Designing a minibinder against a transcription regulator

A tyrosine sits just before the C terminus of this target, a transcription regulator, in a tail that lies near a run of beta strands. The starting binder, 85 residues long, pairs its own strand with one of them and lays its second helix alongside.

Target sequence: MNNASVPMYQRMMMQIIHEIEAGILKENDKLPSEQQLGEIFSISRITVRKALEELQFRHFIYKKRGQGSFVLSRKQRNKYYKYLDIKEKINEMNLMPRSEINKFNIIADKRYSKVKENMDLSSTDYIYEIEKTYFGDRERIMFSHCFIDYARFPEIKIDELENEEILPILYGKYDLVPDSIDTSSTAAIIKKNDQEYLDANVGDPKVIRKVEVIENKKIVLSEVSEVVGFLPMYL

Starting binder: LGIEVRNRVLPPGLSEEERELQRRYTADVIEQARDAIRELSAMLAEARADDSLSDAERERQVSAYEFGIRYFEAHLEEALEEAAQ

Computed backbone of the complex, before any changes:
């Protein structure tokens, strides 16, 4: 066990992160087994699992089904988990980033039946509906509307979403292993109706971004976002 | 505007076959971005020449098309970098 100031799982985690960022552990390298890591760091397997869960949650490693844990480089994190980090973009513009959850619902009735159908769900299956607004200072600059397969990701809590973005939770807590991430980006303009959700002038540029996460040949997450176009958008 | 670029990103640890698929998806992004830039450039030229637009309306359209061009130029640059790997 380590000193009281540094939990043992954090010590292993920090060492692995250091080796990844220093290039000692290279992209796609396979990590030692849980047993081997416990021997290397002189810690229990339970503590190893906690460290590996945190590393996966932070996108330093990925899992391949039945094959173990593998290293993600910084470049791979940017390439394969490249969701618009809107808060970082807002901060780069010297604005204060903030977000609010406008809706967090579990849809158990027949609403959104077309969304459920696209996700290979029946009208009686459950989905999450999550709606968020992102701010730069006092201005609403991004609006997102997201649907998630409930049965695949049960018991997502609203307070988890207040502290983290959706996808880190799905990767870390639920071991999401996508087949692919399908995206589209549409250059468009702000219309009158958009002013209900965004602080922009009619005719200003915007981007409409759609994301679908595919796992086992079905859509498990579907998101549509609208972003005011003063931000650089390299999706 | 309404001009769309679509992409599909495969997860890390690709097989040789999956790597070839990813290269084809990247090539599709390159082609789509070039087409989007060409179409937006034509719309920009039309807006600049349109006598029926007020000065304010023309300036707004020009600004929006210029943004769209810069946006898809960034997409193109990123896709070209990916294809070079």
């Amino acid at each position: 066990m380590n000193n009281a100031s540094v939990p043992m799982y954090q010590r292993m985690m920090m060492q692995i992160i250091h080796e990844i960022e220093a290039g000692i552990l290279k992209e796609n390298d396979k990590l030692p087994s849980e047993q081997q890591l416990g021997e290397i760091f002189s810690i229990s397997r339970i503590t190893v699992r906690k460290a590996l869960e945190e590393l996966q949650f932070r996108h330093f490693i990925y899992k391949k089904r039945g094959q173990g844990s593998f290293v993600l480089s910084r470049k791979q994190r940017n390439k394969y988990y490249k969701y618009l980090d809107i808060k970082e973009k807002i901060n780069e513009m010297n604005l204060m980033p903030r977000s609010e959850i406008n809706k967090f619902n579990i849809i158990a009735d027949k609403r959104y039946s077309k969304v459920k159908e696209n996700m290979d769900l029946s009208s009686t299956d459950y989905i999450y509906e999550i709606e968020k607004t992102y701010f730069g200072d006092r201005e609403r600059i991004m609006f997102s509307h997201c649907f998630i397969d409930y049965a695949r990701f049960p018991e997502i809590k609203i307070d988890e979403l207040e502290n983290e973005e959706i996808l880190p939770i799905l990767y870390g807590k639920y071991d999401l292993v996508p087949d692919s991430i399908d995206t589209s980006s549409t250059a468009a303009i702000i219309k009158k109706n958009d002013q209900e959700y965004l602080d922009a002038n009619v005719g200003d540029p915007k981007v409409i971004r759609k994301v679908e996460v595919i796992e086992n040949k079905k859509i498990v997450l579907s998101e549509v976002s609208e972003v005011v176009g003063f931000l650089p958008m390299y999706l | 505007l309404g001009i769309e670029v679509r992409n599909r990103v495969l997860p890390p640890g690709l097989s040789e076959e999956e790597r070839e698929l990813q290269r084809r998806y990247t090539a599709d992004v390159i082609e789509q971005a070039r087409d989007a830039i060409r179409e937006l450039s034509a719309m920009l030229a039309e807006a600049r020449a349109d006598d029926s637009l007020s000065d304010a309306e023309r300036e707004r359209q020009v600004s929006a098309y210029e943004f769209g061009i810069r946006y898809f130029e960034a997409h193109l640059e990123e896709a070209l970098e990916e294809a070079a790997q």

Nothing here is measured: the structures are computed, and each outcome reflects how a model rates the variant's interface. Each step mutates the reference, meaning the best binder so far, and is judged against it.

1. What does I3P do near the start of the binder's strand? Prediction: The modelled interface deteriorates sharply. Ile3 makes a backbone hydrogen bond with the target's Ala187, whereas the proline variant cannot be placed reliably. Proline has no amide hydrogen and restricts the backbone, so it probably disrupts the strand pairing.

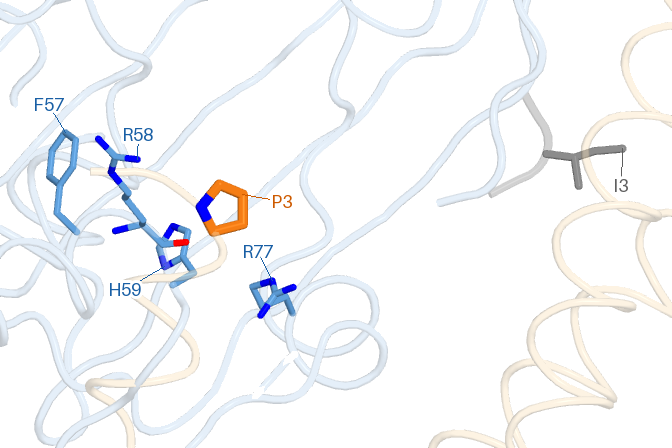
I3P laid onto the earlier pose near the target's Phe57, Arg58, His59 and Arg77, with the old side chain gray, the new one orange and target residues blue. Dashes in these pictures mark polar contacts in a single prediction; the description keeps to bonds found in a majority of the models.

2. How does V9Q fare at the other end of the strand? Prediction: It is predicted to be very harmful. Gln9 keeps the backbone bond to the target's Ile181 but rests against the target's Tyr81 and Lys82 instead of Tyr80. The binder's following loop loses its contacts with the target's Tyr62, Lys64 and Leu72, a rearrangement that may contribute.

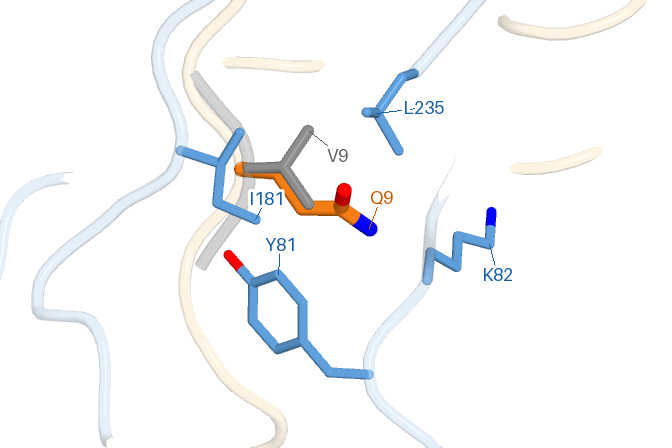
V9Q, with the old binder laid onto the new pose, near the target's Tyr81, Lys82, Ile181 and Leu235.

3. What comes of R60Q in the second helix? Prediction: The predicted effect is positive. Arg60 simply lies against the target's Gly203. Gln60 keeps that contact and adds a hydrogen bond to the backbone of the target's Val202, suggesting that the shorter, neutral amide fits this loop better. R60Q joins the reference.

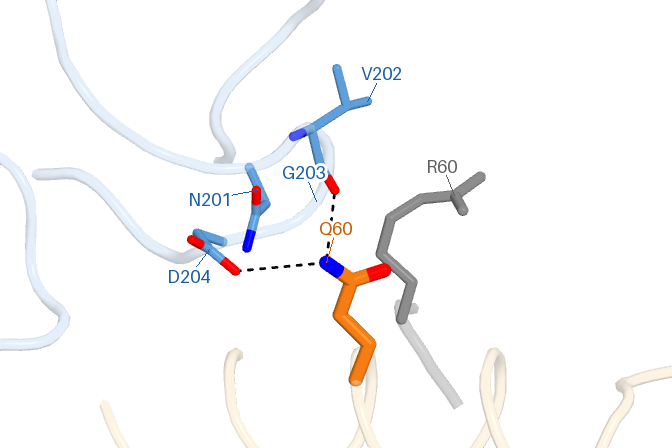
R60Q beside the target's Asn201, Val202, Gly203 and Asp204.

4. And F72I, further along that helix? Prediction: The modelled interface deteriorates greatly. Phe72 rests on the target's Ala187, while Ile72 makes no lasting contact, and the binder's Ile3 loses its backbone bond to the same alanine. The large ring may help hold the strand in place in a way that isoleucine cannot.

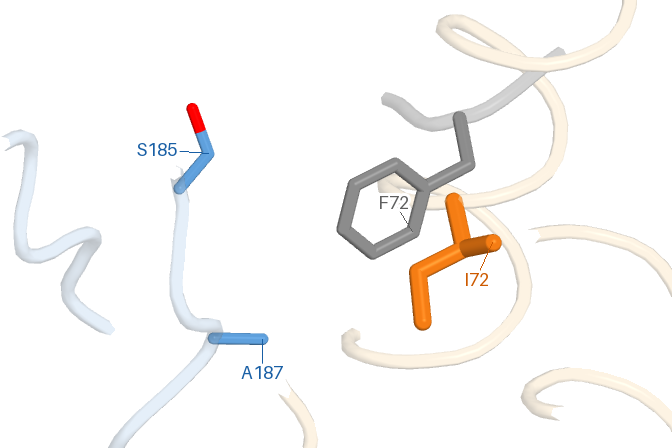
F72I with the target's Ser185 and Ala187.

5. What happens when N7R and V9M enter the strand together? Prediction: The pair is predicted to be harmful. Both positions keep their backbone bonds, to the target's Thr183 and Ile181 respectively. Met9 retains valine's contact with the target's Tyr80 but not with Lys79, and the binder's Pro11 leaves that tyrosine. Either mutation could be responsible.

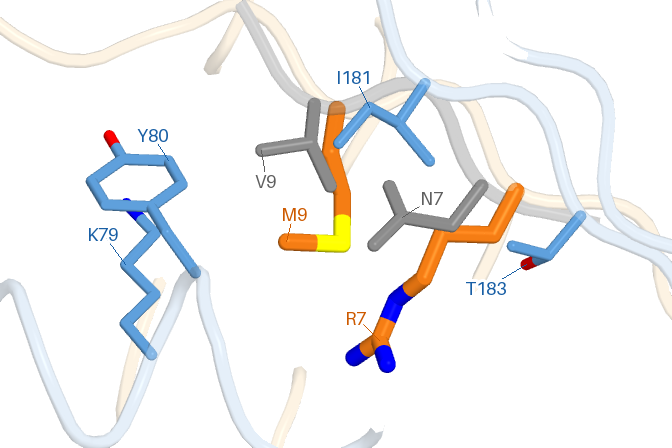
N7R and V9M near the target's Lys79, Tyr80, Ile181 and Thr183.

6. How does N7H do on its own? Prediction: Its predicted effect is negative. His7 makes the same backbone bond to the target's Thr183 as Asn7, so the contacts offer no explanation. A preference for the smaller asparagine would fit both this step and the previous one.

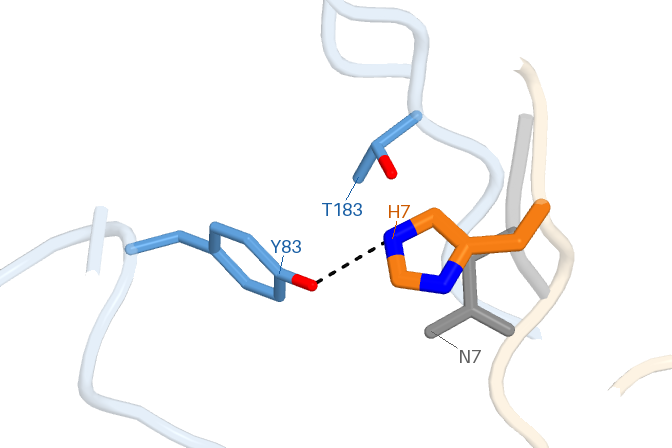
N7H near the target's Tyr83 and Thr183.

7. What follows from E4P, also in the strand? Prediction: This mutation is predicted to be severely harmful. Glu4 lies against the target's Ser184 and hydrogen bonds to it; with Pro4, no dependable complex emerges. Proline removes that polar side chain and probably distorts the strand between the binder's paired residues Ile3 and Val5.

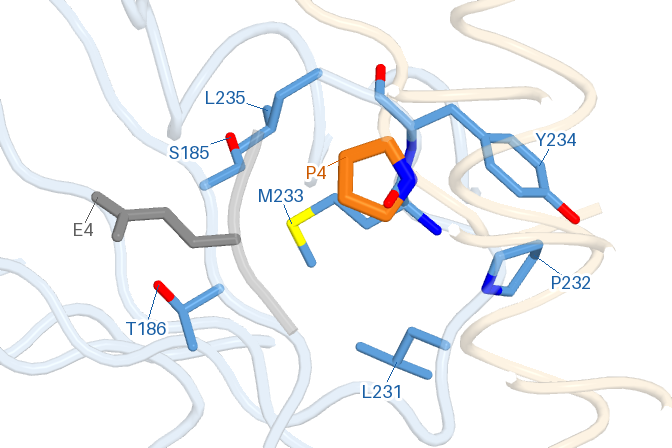
E4P laid onto the earlier pose, with the target's Ser185, Thr186 and Leu231 through Leu235.

8. Does R19F matter, over in the first helix? Prediction: The modelled interface deteriorates. Neither Arg19 nor Phe19 touches the target consistently, though the binder's Pro11 loses contact with the target's Tyr80. Trading a charge for an aromatic ring may affect the binder's own structure, but the cause is unclear.

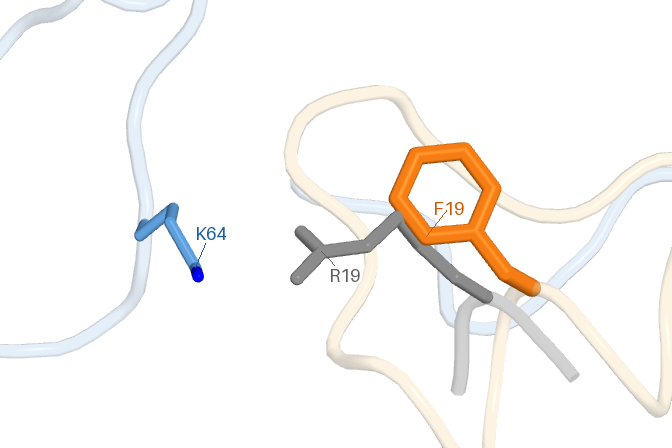
R19F with the target's Lys64.

9. What about E82Q, near the end of the second helix? Prediction: The predicted effect is negative. Glu82 forms a salt bridge with the target's Lys79, whereas neutral Gln82 finds no steady partner. The binder's Pro11 also leaves the target's Tyr80. In this reference, the charge seems to help secure the end of the helix.

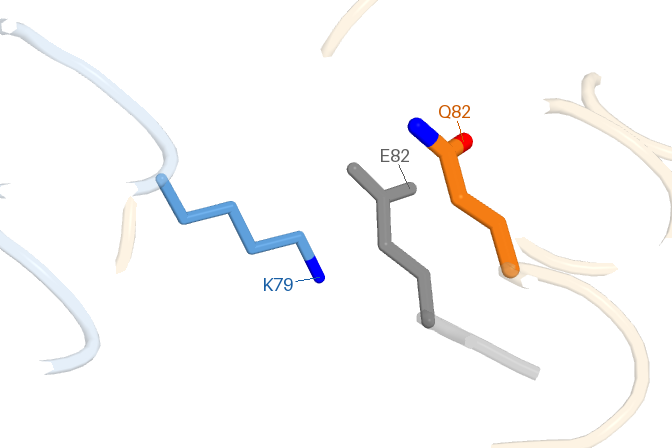
E82Q with the target's Lys79.

10. How do R19M and F72E, one in each helix, fare together? Prediction: They are predicted to be highly harmful. Arg19 has no regular target contact, Phe72 lies on the target's Ala187, and the variant gives no trustworthy pose. A charge in place of that hydrophobic ring is the likelier cause, given step 4, although the mutations are not separated.

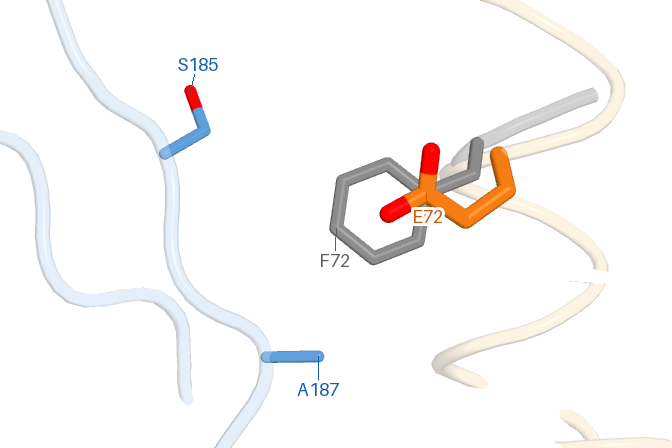
F72E laid onto the earlier pose, with the target's Ser185 and Ala187.

11. What does G68F do in the middle of the second helix? Prediction: The modelled interface improves. Gly68 makes no stable contact, but Phe68 reaches the target's Ala187, Ala188, Ile189, Pro205 and Lys206, apparently filling vacant space over a largely nonpolar patch. The binder's Arg70 and Glu78 also meet the target's Phe230 and Tyr234 respectively, while its Gly2 gives up a backbone bond to Ala187. G68F is carried forward.

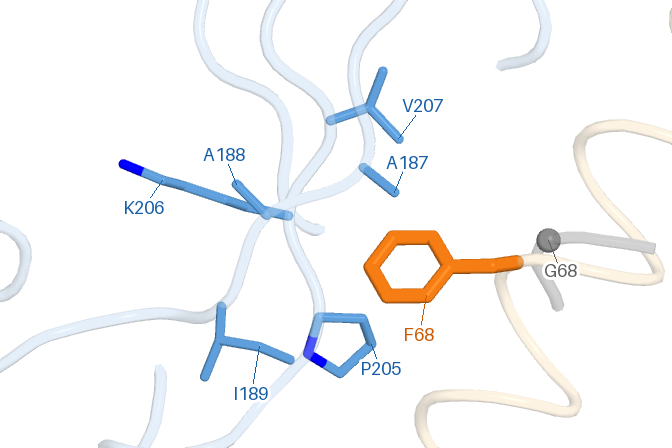
G68F with the target's Ala187, Ala188, Ile189, Pro205, Lys206 and Val207.

12. What is the effect of G13M, in the loop after the strand? Prediction: It is predicted to be harmless, with no real gain. The backbone of Gly13 hydrogen bonds to the target's Lys64, while Met13 only grazes the target's Asn28. That bond appears dispensable, so the reference stays as it is.

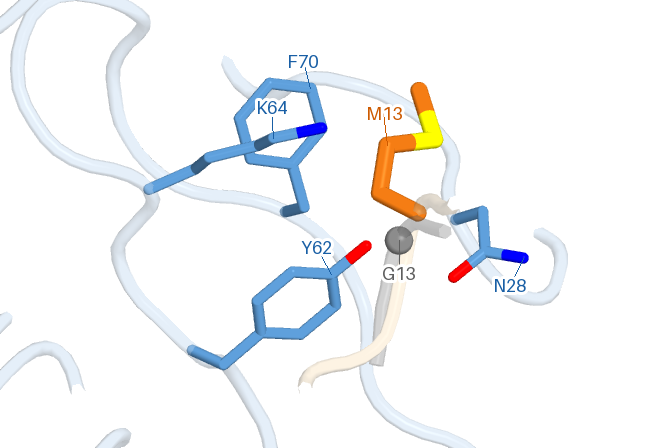
G13M near the target's Asn28, Tyr62, Lys64 and Phe70.

13. What if R8S in the strand accompanies E82Q in the second helix? Prediction: The predicted effect is about neutral. Ser8 replaces arginine's salt bridge to the target's Asp182 with a hydrogen bond. Gln82 loses the salt bridge to the target's Lys79 but, unlike in step 9, stays against it and also touches the target's Tyr234. These substitute contacts may offset the lost charges. Neither mutation is kept.

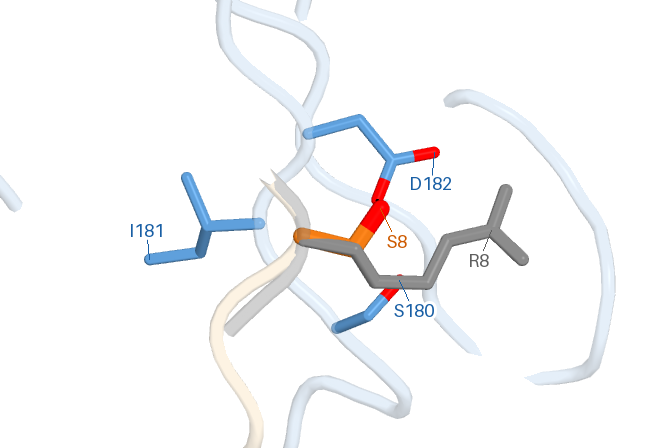
R8S with the target's Ser180, Ile181 and Asp182.

14. How do I3E in the strand and A74P in the second helix turn out? Prediction: The modelled interface deteriorates drastically. In the reference, Ile3 pairs with the target's Ala187 and Ala74 rests on the target's Pro232; the variant has no reliable placement. Proline could kink the helix, and glutamate could unsettle the strand, so neither can be singled out.

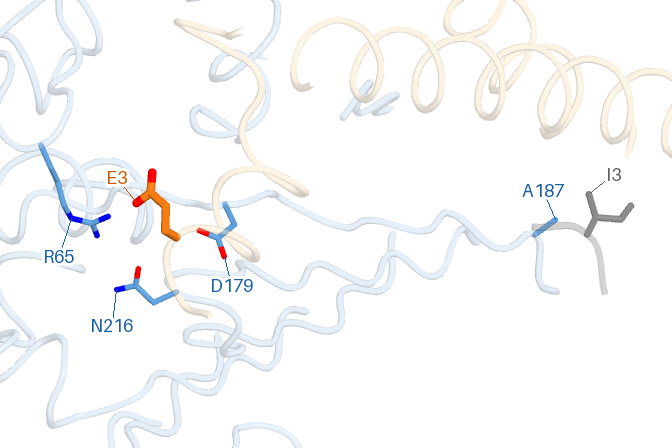
I3E laid onto the earlier pose, with the target's Arg65, Asp179, Ala187 and Asn216.

15. What results from V9R in the strand with H75L in the second helix? Prediction: The combination is predicted to be helpful. Arg9 keeps the backbone bond to the target's Ile181 and the contact with Leu235, but leaves the target's Tyr80. Leu75 gives up histidine's hydrogen bond to the backbone of the target's Met233 and nestles against Pro232, Met233 and Tyr234, a hydrophobic stretch that plausibly suits leucine. The binder's Asn7 gains a hydrogen bond to the backbone of the target's Leu235, and its Pro12 shifts toward the target's His59 and Tyr81. The credit cannot be divided, and both mutations enter the reference.

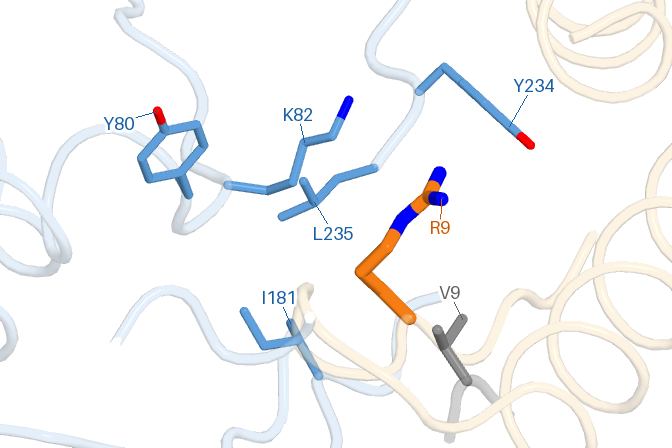
V9R near the target's Tyr80, Lys82, Ile181, Tyr234 and Leu235.

16. What does E18F bring to the first helix? Prediction: A negative effect is predicted. Neither Glu18 nor Phe18 has a persistent target contact. The binder's Asn7 and Arg9 come away from the target's Leu235, while its Tyr71 gains a hydrogen bond to the target's Ser185. The effect looks indirect, and the contacts do not show how it arises.

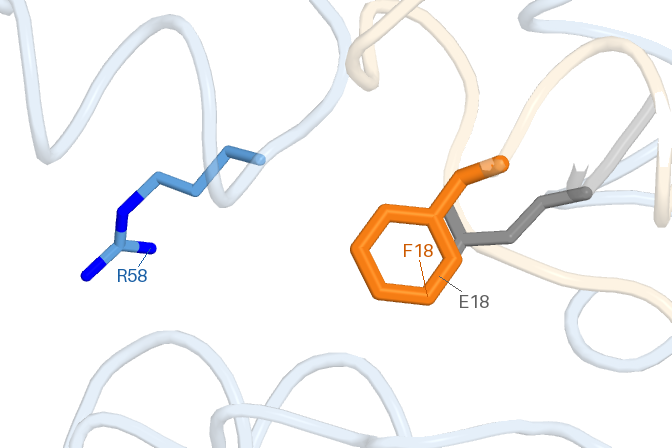
E18F with the target's Arg58.

17. What happens with F68G and Y71E, both in the second helix? Prediction: The predicted effect is strongly negative. Gly68 only brushes the target's Ala187, leaving the rest of phenylalanine's patch. Glu71 keeps tyrosine's hydrogen bond to the backbone of the target's Met233 but loses its packing against Val207, Leu231 and Pro232, and the binder shifts. Step 11 suggests that losing Phe68 accounts for part of the decline; the share due to Y71E is not isolated.

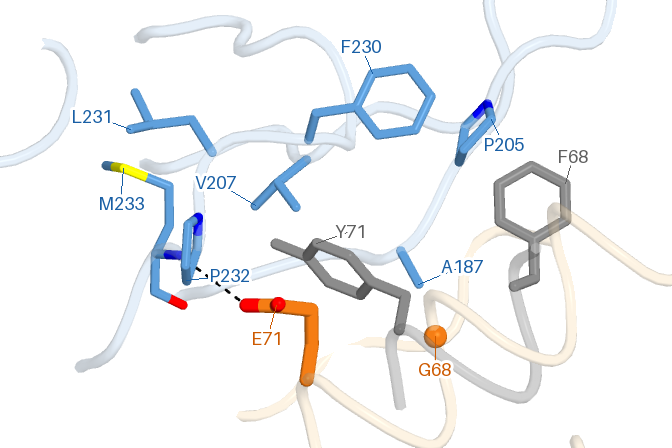
F68G and Y71E with the target's Ala187, Pro205, Val207 and Phe230 through Met233.

The best design overall is the reference from step 15, which carries V9R, R60Q, G68F and H75L. Its modelled interface is far better than the starting one and is predicted with confidence.

Final binder: LGIEVRNRRLPPGLSEEERELQRRYTADVIEQARDAIRELSAMLAEARADDSLSDAEREQQVSAYEFFIRYFEALLEEALEEAAQ

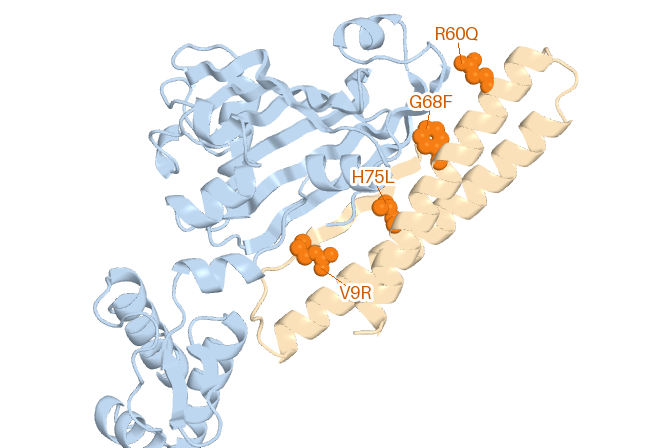
The whole final complex, with the target pale blue, the binder pale orange and the side chains that differ from the start as orange spheres.

What does this target want from a binder? The predictions favor an unbroken strand, with binder positions 3, 5, 7 and 9 making backbone bonds to the target's Ala187, Ser185, Thr183 and Ile181. Asparagine is preferred at 7. Side-chain choice at 9 follows no simple rule: glutamine does badly, while arginine is favored at least in company with Leu75.

On the second helix, the predictions favor a neutral amide at 60, reaching the backbone of the target's Val202, and a large aromatic at 68, covering the target's Ala187, Ala188 and Pro205 through Val207. The binder's Phe67, Tyr71, Ala74 and Leu75 extend this hydrophobic face along the target's tail, from Gly229 to Tyr234. Phenylalanine is also preferred at 72, though it has no steady target contact in the final model. The salt bridges from binder positions 8 and 82 look replaceable once Phe68 is present, and the loop tolerates methionine at 13.

The predictions argue against proline at binder positions 3 and 4, against smaller or charged replacements for the aromatics at 68, 71 and 72, and against phenylalanine at 18 or 19, where it finds nothing on the target to hold.